Designing a minibinder for a bacterial sigma-70 family RNA polymerase sigma factor

The site on this sigma factor is a helical surface where aromatic and aliphatic side chains lie among lysines, arginine and acidic residues. A binder has to cover the oily patches without stranding the neighboring charges away from water or a partner.

Target sequence: MKNLEVEAILKFYRYVDLDIKVASEWLEQYEAGYNPLGAVVYDGMPHGNTLSDSTALLAVKLAEADTRESIDTLKKRIKELKKLRTEIFKEISALTPIHKTIISGFYIKGQKWERIAEQISYSVRQSKNIRCVALEALGGKFARNRNISRSKIIGEIIK

Starting binder, 64 residues: SDELLEKYPEEVQYNIRYNKRIARALAERVGSEKVYEMGLRATATMLAKEFGFDVEELVRAARQ

Backbone model:
């Protein structure tokens, strides 16, 4: 796994909690908007029957199918996001203490190099060099983690 | 274009662009522009609440 791809995954991880919150709000709105009793019955017209019963039933089934597929896709996405958050955290946590401090500090916390270097007792120059080694080590861990390397979400992020 | 969105924090811009792509793909698969609009509004509403922005202003910025 290339260092640029590892950096893209770390950027995804930095914002994954926000992405989960947004997807959950999405799911909530779709579930509220397509409640069969609320969406169909209350959005339904009076019995005027300007359309045939079979035509009206088909329109209801198509609306339900649209919402059901959307809900199922969002549920699967939320589960995958939560799983990726756990798996990426696990691999970052398995780094050496120095590599972990650099990766978490620079990519996740957005700390300046001066603060990171102080924490690990290295110069800024040495800390930047170690960053490349840390990215390579993390890239190996991500490549060997099937929950990360085989994820369609990760595949889109690193493209 | 992204001009209206550029004044927002980078994580808001990232999340909107990412979720717009997903909303569009989902809307195309199910053949429903309603699905796209619901996804876009849900995204903007949650971000506006999280960061203290005006909801309708962010919705407009997210649309283009």

The binder's second and third helices face the target. Every structure and outcome here is computed, and none has been checked by experiment. Each variant makes one or more swaps in the parent sequence, meaning the best binder so far.

With arginine in place of Met46, the prediction for binding is unfavorable. Methionine on the third helix lies against target Lys21, Val22 and Glu25, while the variant has no reliable pose. Arginine could pair with the glutamate, but may suit the lysine and valine poorly.

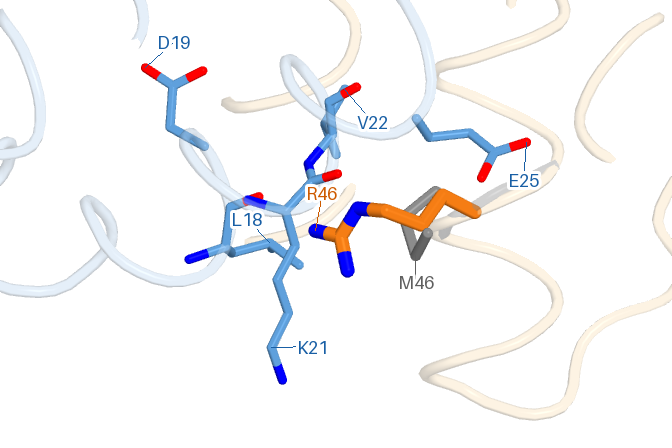
Arginine (orange) in place of Met46 (gray), overlaid on the parent's pose, with target Lys21, Val22 and Glu25 among the blue residues. Only one of the repeated predictions is pictured each time, with dashes for its possible hydrogen bonds; some don't hold up in repeat predictions, and the text doesn't count them.

From what the model says, tryptophan in place of Phe51 likely diminishes binding. This third-helix phenylalanine rests on target Leu18. The larger ring may not fit there, though the variant's placement is too uncertain to tell.

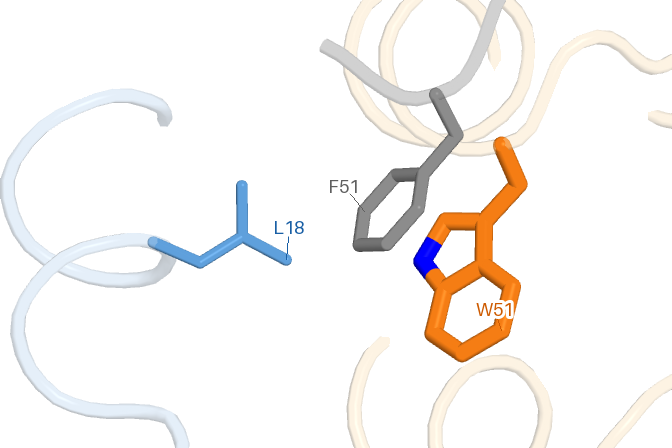
Tryptophan in place of Phe51, beside target Leu18.

Relative to the parent sequence, a variant with tryptophan in place of Glu10 and tyrosine in place of Leu47 is predicted to bind worse. Glu10, on the second helix, forms a salt bridge with target Lys11; Leu47, on the third, touches target Leu18 and Val22. No dependable complex emerges, and either lost charge or added bulk could be responsible.

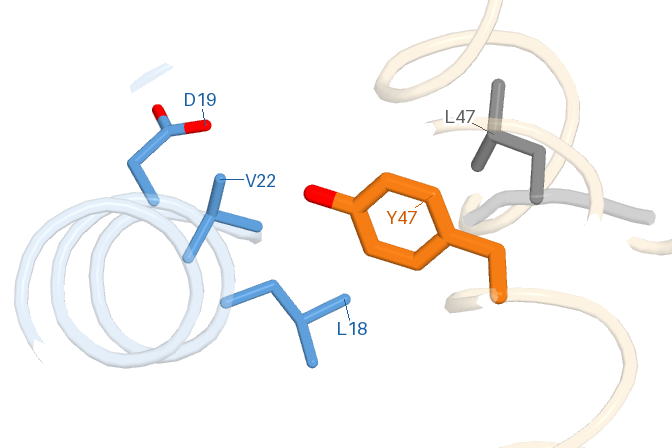
Tyrosine in place of Leu47, near target Leu18, Asp19 and Val22.

Think of leucine in place of both Asn15 and Met46 as a large upgrade to predicted binding. On the second helix, Asn15 touches only target Leu18, whereas Leu15 also reaches Tyr15 and Asp19 of the target. Leu46 keeps methionine's partners. Binder Asn19 gains a hydrogen bond to target Asp19, and binder Glu50 now touches target Leu18. Better nonpolar coverage may explain the gain, though neither swap is isolated. Both enter the parent sequence.

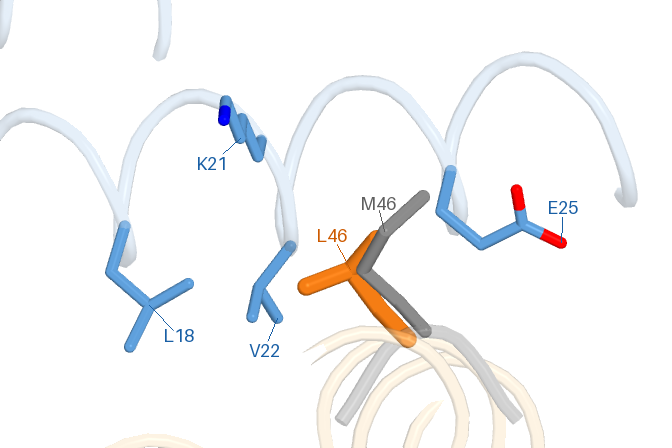
Leucine in place of Met46, with target Leu18, Lys21, Val22 and Glu25.

What phenylalanine in place of Leu15 and arginine in place of Glu50 do, basically, is sharply reduce modeled binding. The variant finds no convincing pose. Arginine puts a positive charge where glutamate pairs with target Lys21, and phenylalanine may crowd leucine's niche, but their effects cannot be separated.

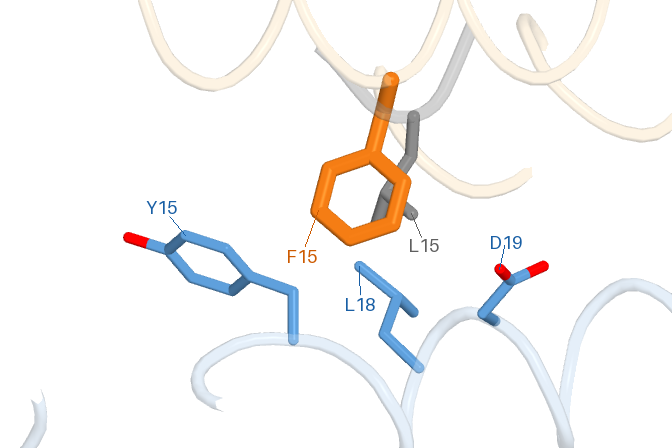
Phenylalanine in place of Leu15, near target Tyr15, Leu18 and Asp19.

Once serine is introduced in place of Leu26, the binder is expected to be weaker. The second-helix leucine sits against target Ser70 and Thr73, while serine makes no lasting contact. Even these polar residues offer carbon to pack against, and serine is probably too short to reach it.

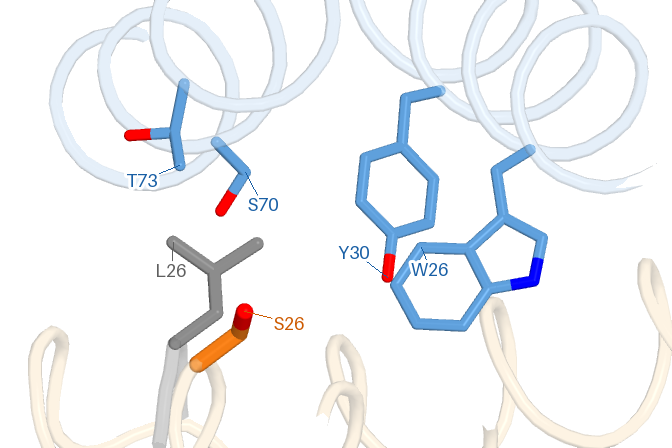
Serine in place of Leu26, with target Trp26, Tyr30, Ser70 and Thr73.

For tryptophan in place of Leu46, the computed effect is unfavorable. The ring keeps leucine's partners and adds target Leu18. However, binder Glu50 loses both that leucine and its salt bridge to target Lys21, and binder Leu15 loses target Tyr15. The bulk seems to displace useful neighbors.

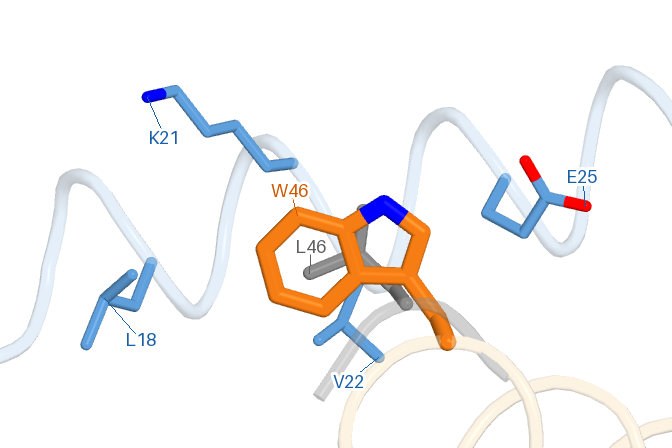
Tryptophan in place of Leu46, among target Leu18, Lys21, Val22 and Glu25.

According to the model, tyrosine in place of Val30 with phenylalanine in place of Met38 likely diminishes binding greatly. On the second helix, valine touches target Glu69; tyrosine adds target Asp66 and Ser70, plus hydrogen bonds to the backbone. On the third, phenylalanine extends from target Tyr30 to Gln29 and Tyr34. Meanwhile, binder Tyr18, Leu26 and Glu50 lose packing against target Arg77, Ser70 and Leu18, respectively, suggesting that the rings disturb the wider fit.

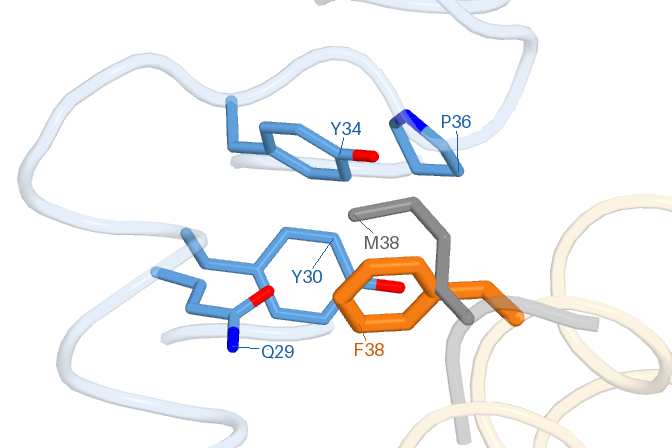
Phenylalanine in place of Met38, near target Gln29, Tyr30 and Tyr34.

Compared with the parent sequence, the variant with serine in place of Tyr18 probably binds better, by the model's estimate. The second-helix tyrosine touches target Asp19 and Arg77 and hydrogen-bonds to the latter. Serine holds no steady contact, and binder Leu15 loses target Tyr15, so the contacts do not explain the gain. Perhaps the target's charged pair is better left exposed to water. Ser18 is carried forward.

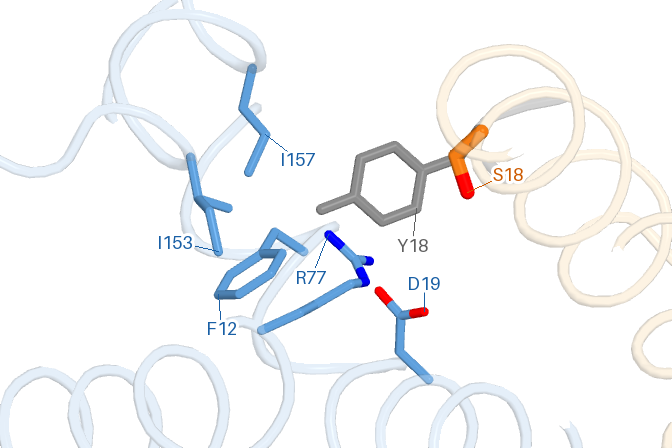
Serine in place of Tyr18, with target Phe12, Asp19 and Arg77.

Tryptophan in place of Ala23 with tyrosine in place of Ala42 amounts to a large downgrade in predicted binding. The alanines, one on each contacting helix, both meet target Trp26. Large rings plausibly leave it no room, although the variant cannot be placed with confidence.

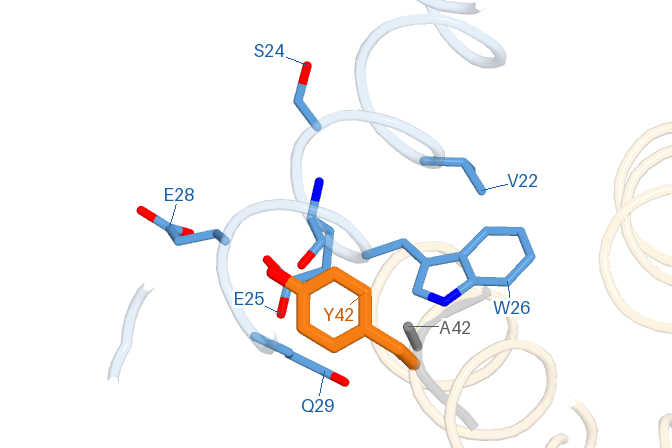
Tyrosine in place of Ala42, overlaid on the parent's pose near target Glu25, Trp26 and Gln29.

In essence, tryptophan in place of Asn19 reduces computed binding. This second-helix position keeps its hydrogen bond to target Asp19 and adds packing against target Val22, Ala23, Trp26, Leu74 and Arg77. Binder Thr43 and the Gly39 backbone also gain hydrogen bonds to target Trp26. These richer contacts leave the loss unexplained.

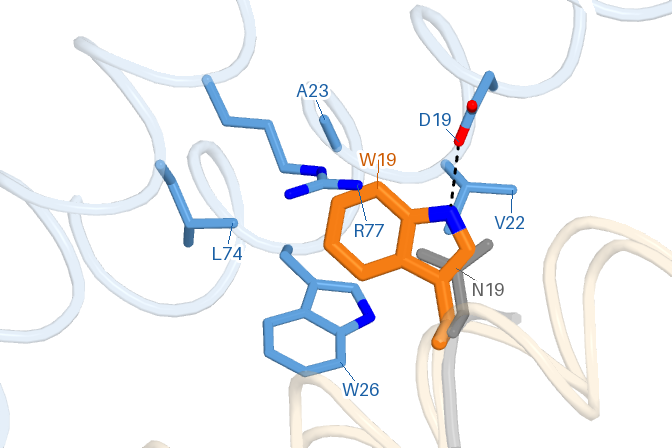
Tryptophan in place of Asn19, among target Asp19, Val22, Trp26 and Arg77.

With valine in place of Ala23, the design becomes a much weaker binder in the model. Alanine lies against target Trp26, and valine yields no trustworthy pose. The space may admit little more than a methyl group, and valine's branching also suits a helix less well.

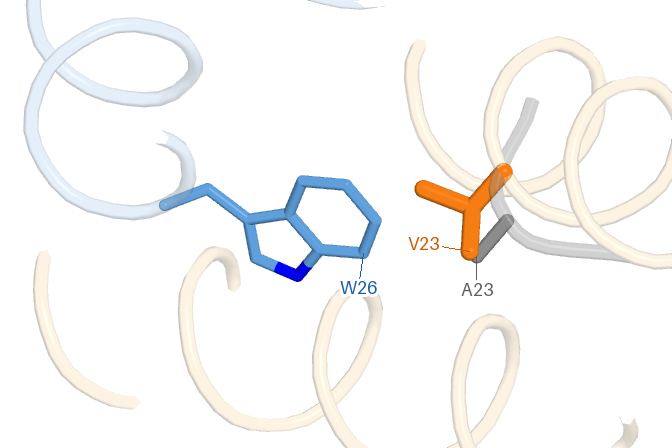
Valine in place of Ala23, beside target Trp26.

Valine in place of Glu10 is predicted to be unfavorable against this target. The salt bridge to target Lys11 disappears, and valine finds no stable partner. Because this swap stands alone, it suggests that the charge pair is useful.

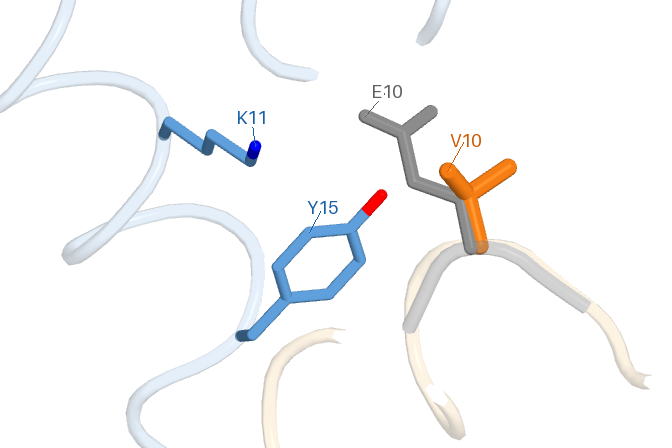
Valine in place of Glu10, near target Lys11 and Tyr15.

The model indicates that valine in place of Ile22 likely enhances binding. Either residue at this second-helix position meets target Trp26 and Arg77. Binder Leu15 regains target Tyr15, while binder Leu47 loses target Val22, so the smaller side chain may let the helices settle differently. Valine joins the parent sequence.

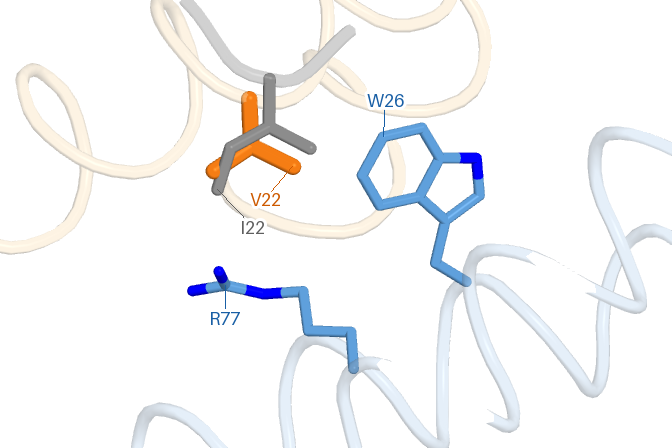
Valine in place of Ile22, with target Trp26 and Arg77.

Relative to the parent sequence, glutamate in place of Met38 is expected to give about the same binding. Methionine touches target Gln29 and Tyr30; glutamate keeps only the tyrosine but hydrogen-bonds to it, possibly an even trade. Methionine stays.

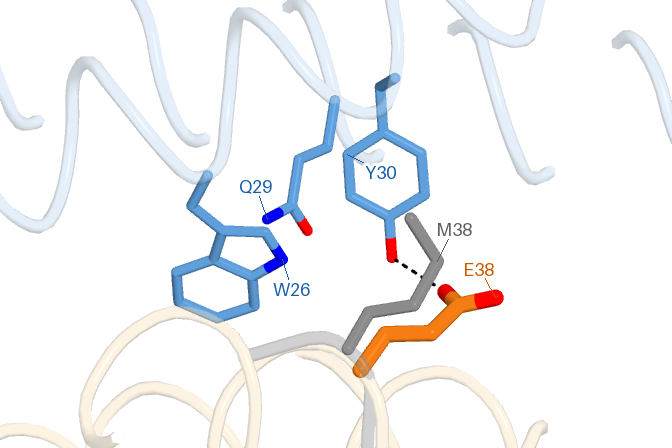
Glutamate in place of Met38, near target Trp26, Gln29 and Tyr30.

Think of phenylalanine in place of Met38 with alanine in place of Leu46 as roughly neutral for modeled binding. Phenylalanine adds target Trp26, Tyr34 and Pro36, while alanine gives up target Lys21. Binder Leu47 gains target Leu18 and Val22, binder Lys49 pairs with target Glu25, and binder Leu26 loses target Trp26. Gains and losses may cancel, and neither swap is kept.

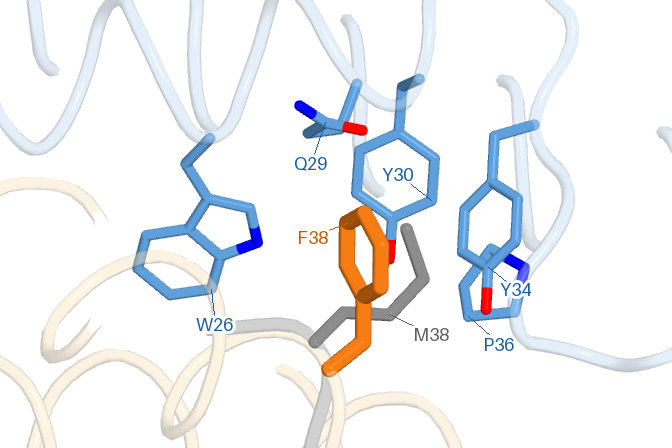
Phenylalanine in place of Met38, with target Trp26, Gln29, Tyr30, Tyr34 and Pro36.

What phenylalanine in place of Tyr14 and isoleucine in place of Val22 do is greatly reduce predicted binding. On the second helix, phenylalanine keeps target Lys11 and Tyr15 and adds target Phe12. Isoleucine keeps valine's partners, and binder Leu47 regains target Val22. The contacts offer no clear cause. Isoleucine reverses an earlier gain, and losing the tyrosine hydroxyl may cost something too.

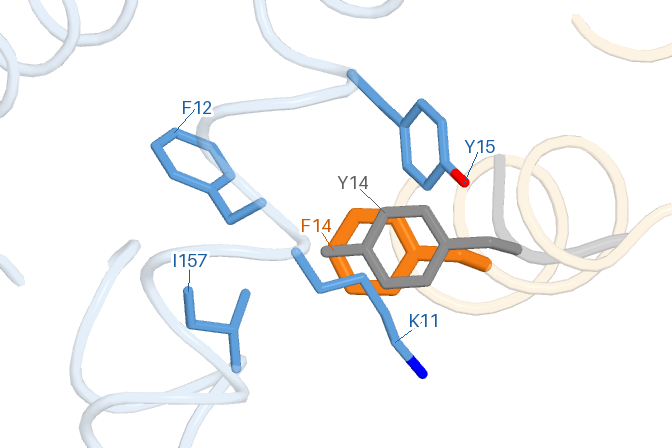
Phenylalanine in place of Tyr14, near target Lys11, Phe12 and Tyr15.

Once lysine stands in place of Met38, the binder is predicted to be about as tight as before. Lysine keeps target Gln29 and Tyr30, and binder Tyr14 gains target Phe12. Its carbon chain probably stands in for methionine's. The parent sequence is unchanged.

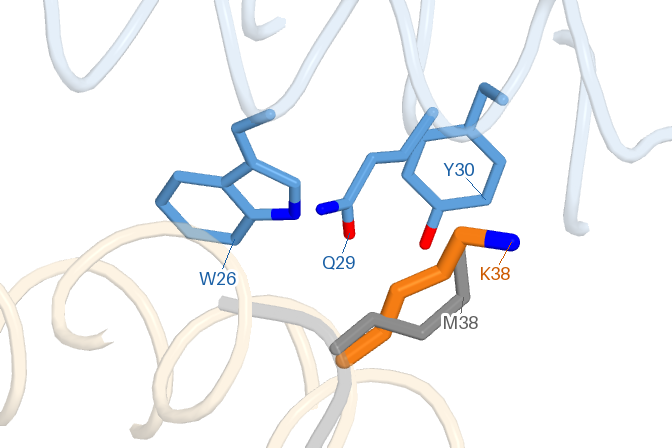
Lysine in place of Met38, beside target Trp26, Gln29 and Tyr30.

The best design carries leucine in place of Asn15 and Met46, serine in place of Tyr18, and valine in place of Ile22. Its interface is modeled with confidence, and its predicted binding is far better than the starting binder's.

Final sequence: SDELLEKYPEEVQYLIRSNKRVARALAERVGSEKVYEMGLRATATLLAKEFGFDVEELVRAARQ

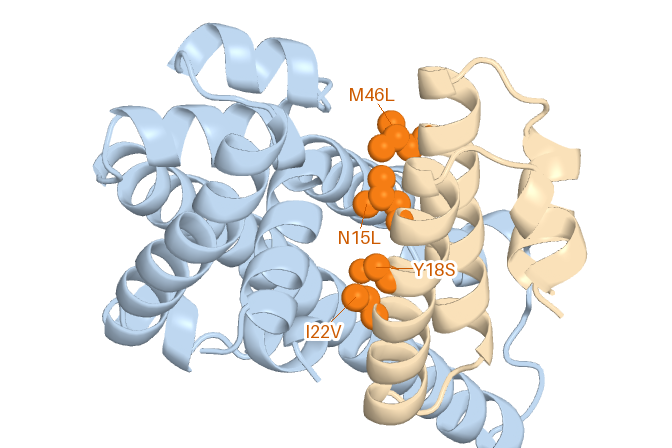
The final complex, with the target pale blue, the binder pale orange, and side chains that differ from the start as orange spheres.

The predictions favor moderately sized nonpolar side chains with complementary charges alongside. Binder Leu15 and Leu46, favored as a pair, join Phe51 in covering the target helix from Tyr15 to Glu25. Around target Trp26, they favor compact binder residues, Val22 and especially Ala23, with Ala42 nearby and Leu26 long enough to reach target Ser70 and Thr73. Binder Glu10 and Glu50 answer target Lys11 and Lys21, though only Glu10 is tested alone, and binder Asn19 supplies a hydrogen bond to target Asp19.

On the binder, position 18 does better with serine than tyrosine, and position 38 tolerates either charge. The predictions discourage arginine at 46, tryptophan at 19, 46 or 51, enlarging Ala23, and giving up the Glu10 salt bridge or the Leu26 packing. At this site, a side chain that touches more of the target often fails to improve predicted binding.